Interviewer: The target is the GIY-YIG domain of UvrABC system protein C from Chlorobaculum tepidum, and the binder is a 73-residue minibinder.

The target sequence is: TSPGVYRFSNAAGTVIYVGKARNLRNRVRSYFNSQGRQPGKTAVMVSHIADLNVIITSSEVEALILENNLIKELKPRYNV

The starting binder is: QSEYSHFRLQVIDKKSGAGFEINLNVRKGDKNAGVLTEEQQAALARFERESGSEAATKLAADYILELRQALAQ

A model of the two together, with the target as the first chain:
């Protein structure tokens, strides 16, 4: 596992989701497995993903702070 | 041709500010998805030099392999 934050962006470069890097492997496996099925809103989000950005941090505390700040700043469409 | 996943990956080490960008082109069923390509190895070597961190480089390599393996399935 790795401390950090990830961001999914669409083809236009808009950040549409922010999450913790420690969850990234499971998210990628769930989202991009051809046999997986997603609820309608999540399926729409996955169809728009063109880029993944990972920011490695020095600690999980730093990752939590960064994640919260990015969500507040960017208000990504698919974060709650 | 086989179904391909095209994915742009960017990795940044926040402490040093070092980073790289790489395009992942992964075919479903790719038996080499668990092995770093020469391009990926070169990017990681540069990242290690610029970040000064073997740990951050190992994490970045793990992300590349995890993504490629997931996309290949």

Where do they meet?

Designer: The site spans a target strand, A50 to I56, and a helical patch that includes L24, R25, V28, R29 and F32. The binder's first strand pairs with the target strand through backbone hydrogen bonds, while its second helix lies against the patch. Every structure and outcome here is a computed prediction, with no experimental measurement behind it.

Interviewer: We compare each mutant with the baseline, the best design so far. What does Q73F do?

Designer: Predicted binding is about the same. Q73, in the binder's terminal loop, only grazes target S34. Phenylalanine rests against target N33 and Q35, while binder A56 reaches target I56 and binder Y63 hydrogen-bonds to the backbone of target A21. These extra contacts bring no clear benefit, so glutamine stays.

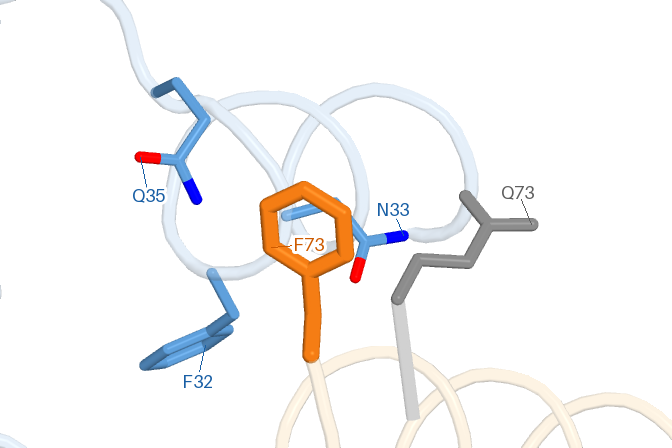
Q73F, with the old side chain in gray, the new one in orange, and target F32, N33 and Q35 in blue. Each close-up shows one of several predicted models, with close polar atoms joined by dashes; a bond that most other predictions lack is treated as absent in the text.

Interviewer: What about F7S, in the first strand?

Designer: This mutant is expected to be a weaker binder. The phenylalanine ring nestles among target F32, I49, D51 and L52, whereas serine merely brushes target A50. A small polar side chain probably leaves that largely hydrophobic patch uncovered. The baseline keeps F7.

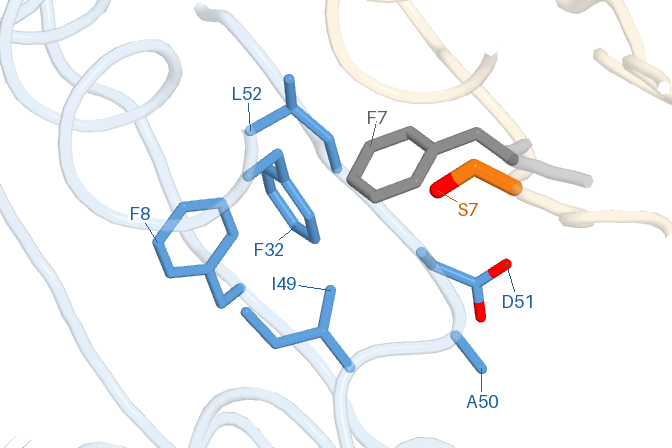
F7S beside target F8, F32, I49, A50, D51 and L52.

Interviewer: How does K14H fare, in the loop after that strand?

Designer: Predicted affinity is essentially unchanged. Lysine touches target I55 and L66 and forms a salt bridge with target E62. Histidine touches target I55 and T57 and hydrogen-bonds to E62 instead. Both make a backbone hydrogen bond with target I56. It looks like an even trade, and lysine stays.

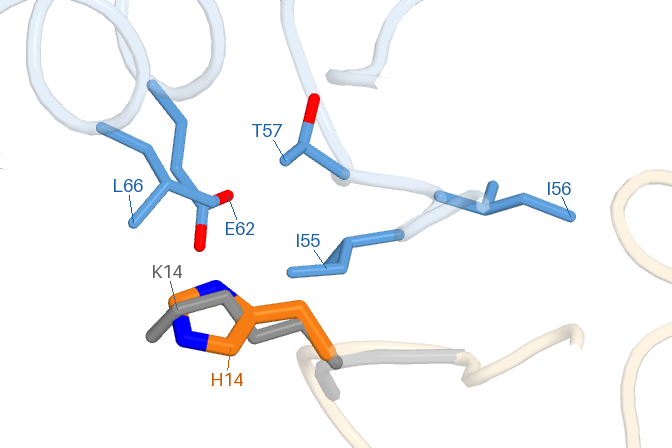
K14H with target I55, I56, T57, E62 and L66.

Interviewer: And G19V, in the second strand?

Designer: Predicted binding is stronger, and this mutant becomes the baseline. Neither residue has a steady contact with the target, but the interface shifts elsewhere. Binder F7 gains contact with target A50, binder I12 meets target I55, and binder D62 forms a salt bridge with target R25. Meanwhile, binder Q10, L59 and E66 lose their packing against target N53, S2 and R25, respectively. Valine favors strands much more than flexible glycine does, so it may steady the binder's sheet, though that is an inference.

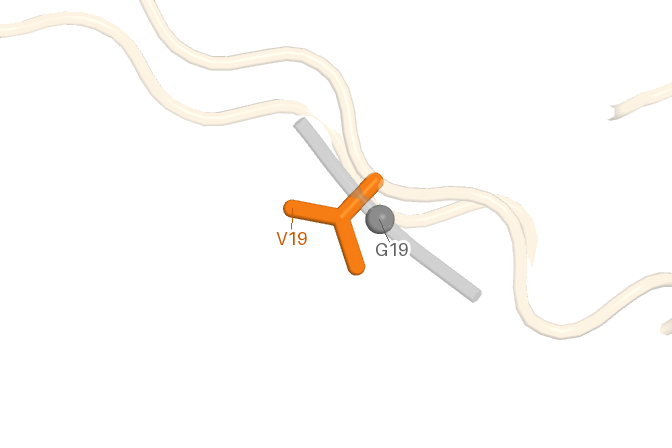
G19V, with no target residue near enough to be drawn.

Interviewer: With V19 in place, what happens with K14I?

Designer: It performs about as well as the baseline in silico. The loop loses its salt bridge with target E62, while its packing extends from target I55 to I56 and T57. The backbone bond to target I56 persists. The salt bridge appears dispensable, but the mutation offers no gain and is not carried forward.

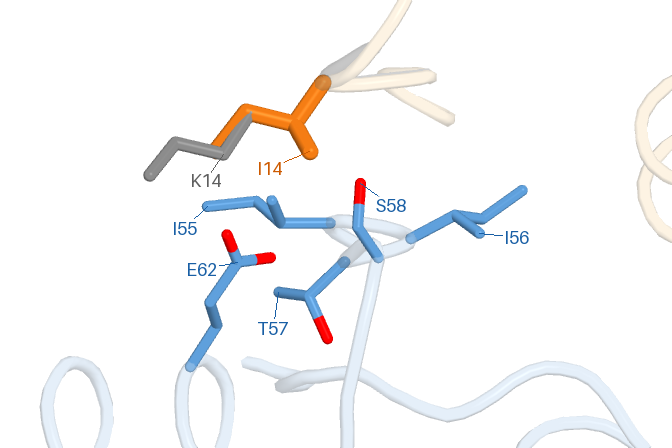
K14I alongside target I55, I56, T57, S58 and E62.

Interviewer: What does L67H do in the second helix?

Designer: Predicted affinity decreases sharply. Both leucine and histidine lie against target F32, so the contacts alone don't explain it. Possibly a polar ring is costly to bury there, or fits the binder's own core poorly. Leucine remains.

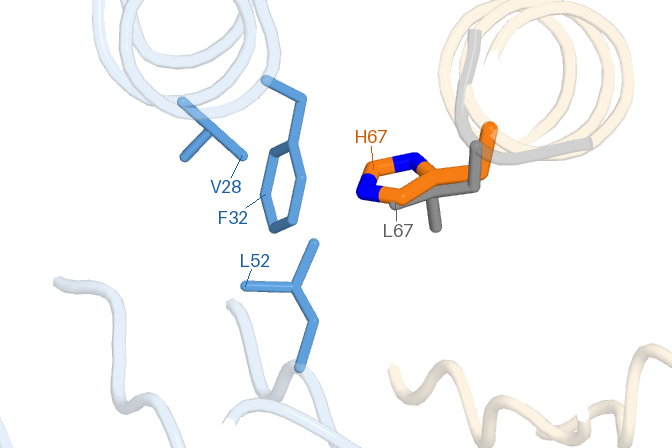
L67H near target V28, F32 and L52.

Interviewer: Back in the loop, how about K14F?

Designer: There is no appreciable change in predicted binding. Phenylalanine keeps lysine's contact with target I55 and the backbone bond to target I56, but gives up the salt bridge to target E62. Every residue tried here shares those retained contacts, which may be why the position is so tolerant. The baseline still has K14.

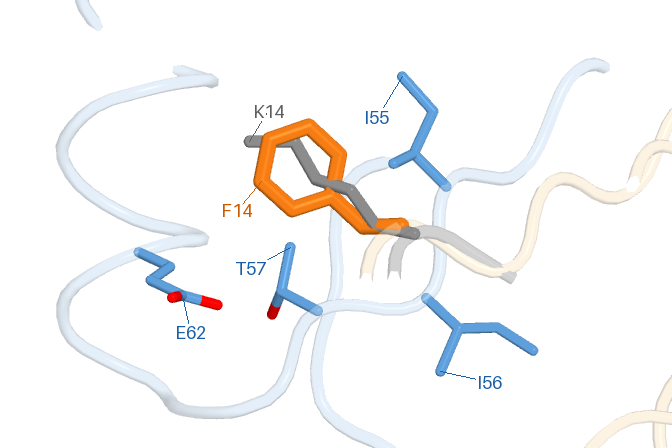
K14F with target I55, I56, T57 and E62.

Interviewer: What is the result of I12P, in the first strand?

Designer: It is expected to be a far weaker binder. Isoleucine makes backbone hydrogen bonds with target V54 and I56 and leans on target I55. The mutant cannot be placed reliably on the target, so its contacts are unknown. Proline lacks the backbone amide hydrogen and distorts strands, which probably disrupts the pairing. I12 stays.

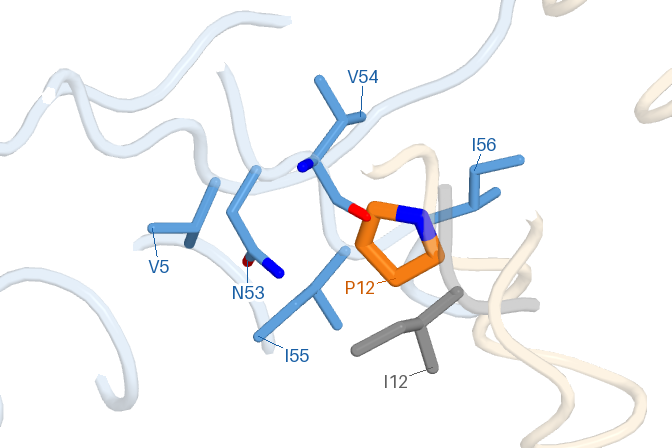
I12P laid onto the baseline's pose, with target V5, N53, V54, I55 and I56.

Interviewer: And L59G, in the second helix?

Designer: Predicted binding is much weaker. Leucine reaches target L24, R25 and I56, while glycine only skims target S2. Binder D62 loses its salt bridge with target R25, and binder Y63 its packing against target R25 and V28. Binder E66, L67 and L71 pick up target R25, V28 and F32, respectively, without making up the loss. Glycine likely leaves a gap and loosens the helix, so leucine is kept.

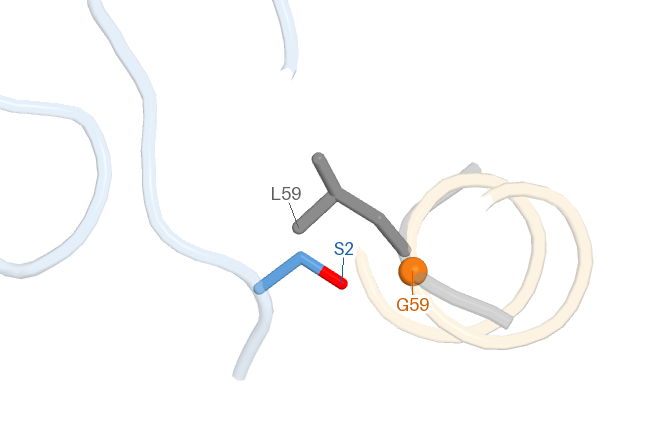
L59G, with the old binder laid onto the new pose and target S2 drawn.

Interviewer: How does V11T do, in the first strand?

Designer: It underperforms by a wide margin in silico. Threonine contacts target I56 just as valine does, so no lost contact accounts for this. The side chains have similar shapes, but threonine swaps a methyl for a hydroxyl, which may be buried without a hydrogen-bond partner. Valine stays.

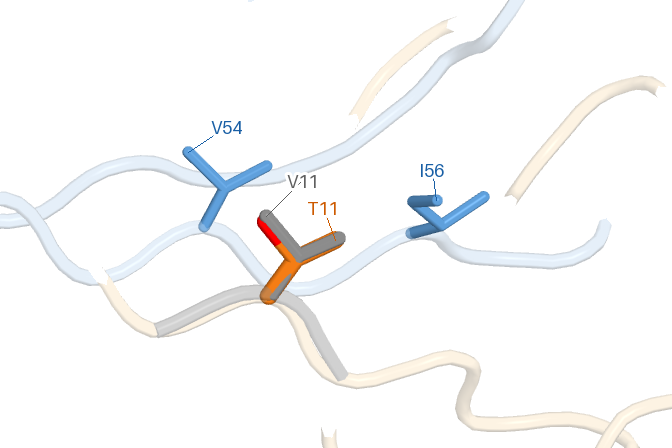
V11T next to target V54 and I56.

Interviewer: What about F7R?

Designer: Predicted affinity decreases greatly. Arginine still touches target I49 and A50 and adds a hydrogen bond to the I49 backbone, and binder Q10 regains its packing against target N53. However, the ring's contacts with target F32, D51 and L52 disappear. Together with serine, this suggests that the position needs hydrophobic bulk, so F7 is retained.

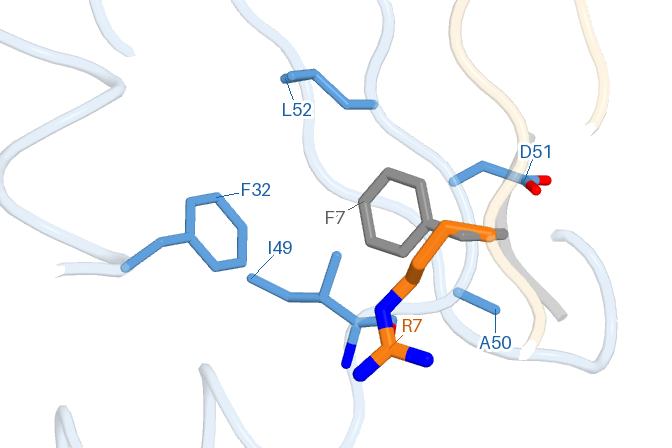
F7R among target F32, I49, A50, D51 and L52.

Interviewer: What comes of Y63D, in the second helix?

Designer: The mutant is expected to bind far more weakly. Tyrosine lies against target R25, V28 and V54 and hydrogen-bonds to the backbone of target L24, linking the helical patch and the strand. Aspartate scarcely reaches L24 and V54. It is probably too short, and brings a charge into largely nonpolar surroundings. The baseline keeps Y63.

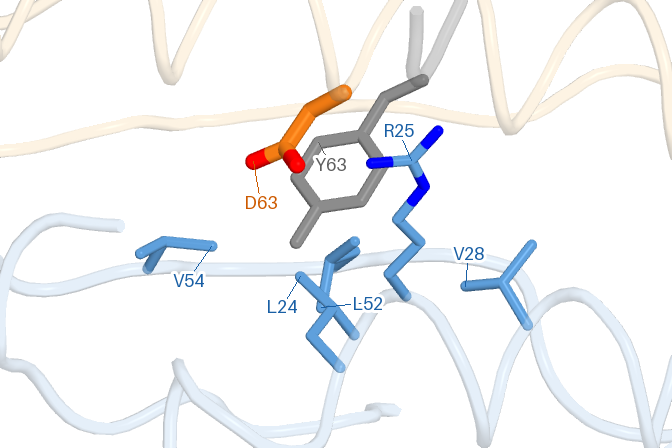
Y63D with target L24, R25, V28, L52 and V54.

Interviewer: And V11Y?

Designer: Predicted binding is far weaker. Valine sits against target I56, but the tyrosine mutant has no dependable modelled placement from which to read contacts. The large ring may simply not fit. Taken with threonine, this points to a need for something both compact and nonpolar, and V11 remains.

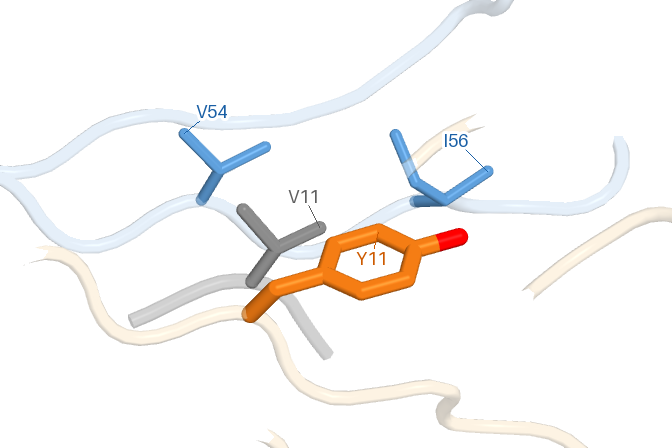
V11Y beside target V54 and I56.

Interviewer: How does I12E compare?

Designer: Predicted affinity holds roughly level. Glutamate preserves the backbone bonds with target V54 and I56 and the contact with target I55, while binder Q10 settles against target N53. Set beside proline, this suggests that the backbone matters more here than the side chain. With no clear gain, isoleucine stays.

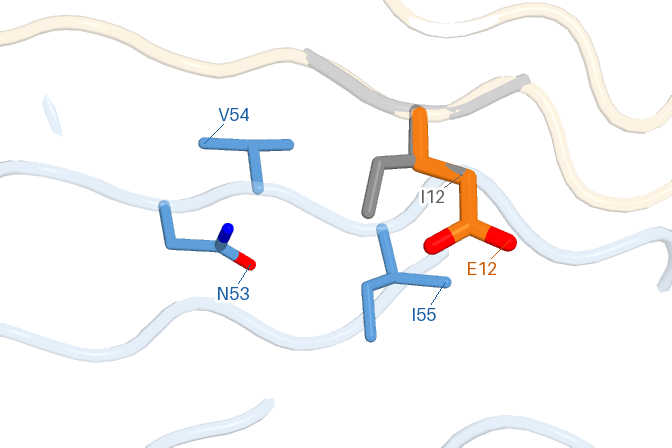
I12E alongside target N53, V54 and I55.

Interviewer: What does L59F do?

Designer: It underperforms the baseline heavily in silico and is not kept. Phenylalanine retains leucine's contacts with target L24, R25 and I56 and even adds target V54, so the contacts don't explain the drop. One possibility is that the rigid ring crowds a space that leucine fills comfortably.

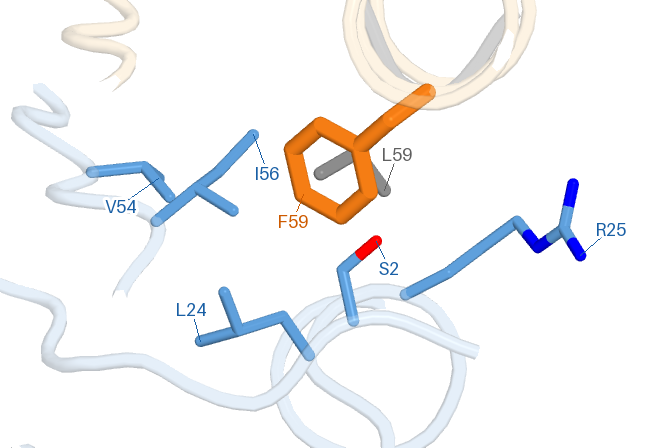
L59F with target S2, L24, R25, V54 and I56.

Interviewer: And L59Y?

Designer: A much weaker binder is expected. Tyrosine keeps target I56, touches target S2 and hydrogen-bonds to its backbone, but loses target L24 and R25. Binder E66 also shifts its packing from target R29 to R25. With glycine and both aromatic residues faring poorly, this spot seems to require a close match in size and shape. Leucine stays.

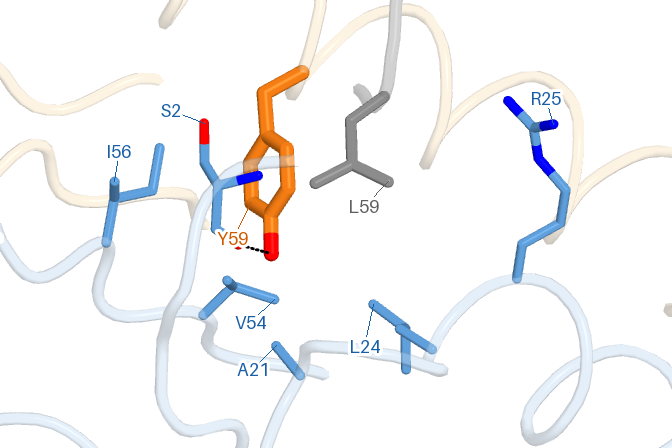
L59Y near target S2, A21, L24, R25, V54 and I56.

Interviewer: What happens with E66I, in the same helix?

Designer: Predicted affinity increases, and this mutant becomes the baseline. Glutamate lies against target R29 and forms a salt bridge with it, while isoleucine keeps the contact without the charge pairing. Exposed salt bridges often contribute little because water competes for both partners. Isoleucine may better suit the hydrocarbon portion of the arginine, although the contacts alone don't establish that.

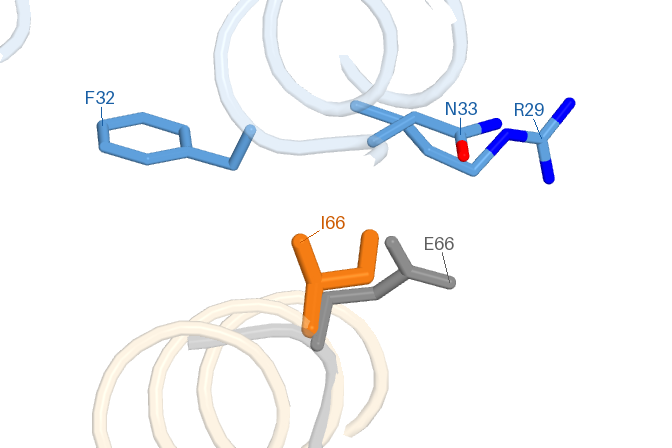
E66I with target R29, F32 and N33.

Interviewer: Which design is best overall?

Designer: The one carrying G19V and E66I. Its predicted binding is far stronger than the starting binder's, and its interface is modelled with confidence.

Its sequence is: QSEYSHFRLQVIDKKSGAVFEINLNVRKGDKNAGVLTEEQQAALARFERESGSEAATKLAADYILILRQALAQ

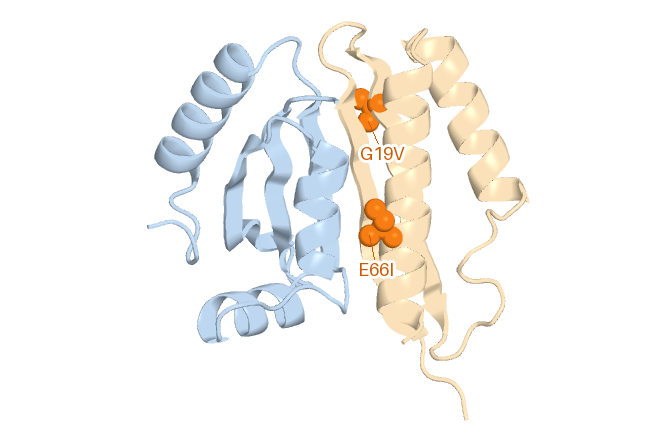
The whole final complex, with the target in pale blue, the binder in pale orange, and the side chains changed by G19V and E66I as orange spheres.

Interviewer: So what does this target want from a binder?

Designer: The predictions favor a strand that pairs with target A50, L52, V54 and I56 through the backbone of binder positions 8, 10, 12 and 14. Positions 12 and 14 accept quite different side chains, provided that pairing survives.

They also favor closely fitted hydrophobic side chains beside the paired strands. Binder F7 supplies a ring for the patch around target F32, I49 and L52, and compact V11 meets target I56. From the binder's helix, medium-sized L59 fits against target L24, R25 and I56, aromatic Y63 spans the target's helix and strand while bonding to the backbone of L24, and nonpolar L67 covers target F32. Isoleucine is preferred to glutamate at binder position 66, facing target R29, and valine to glycine at position 19, away from the interface.

In the binder, the predictions argue against proline in the pairing strand, polar or charged replacements at 7, 11, 63 and 67, aromatic rings at 11 and 59, and glycine at 59. Fit appears to matter more to this target than added contacts.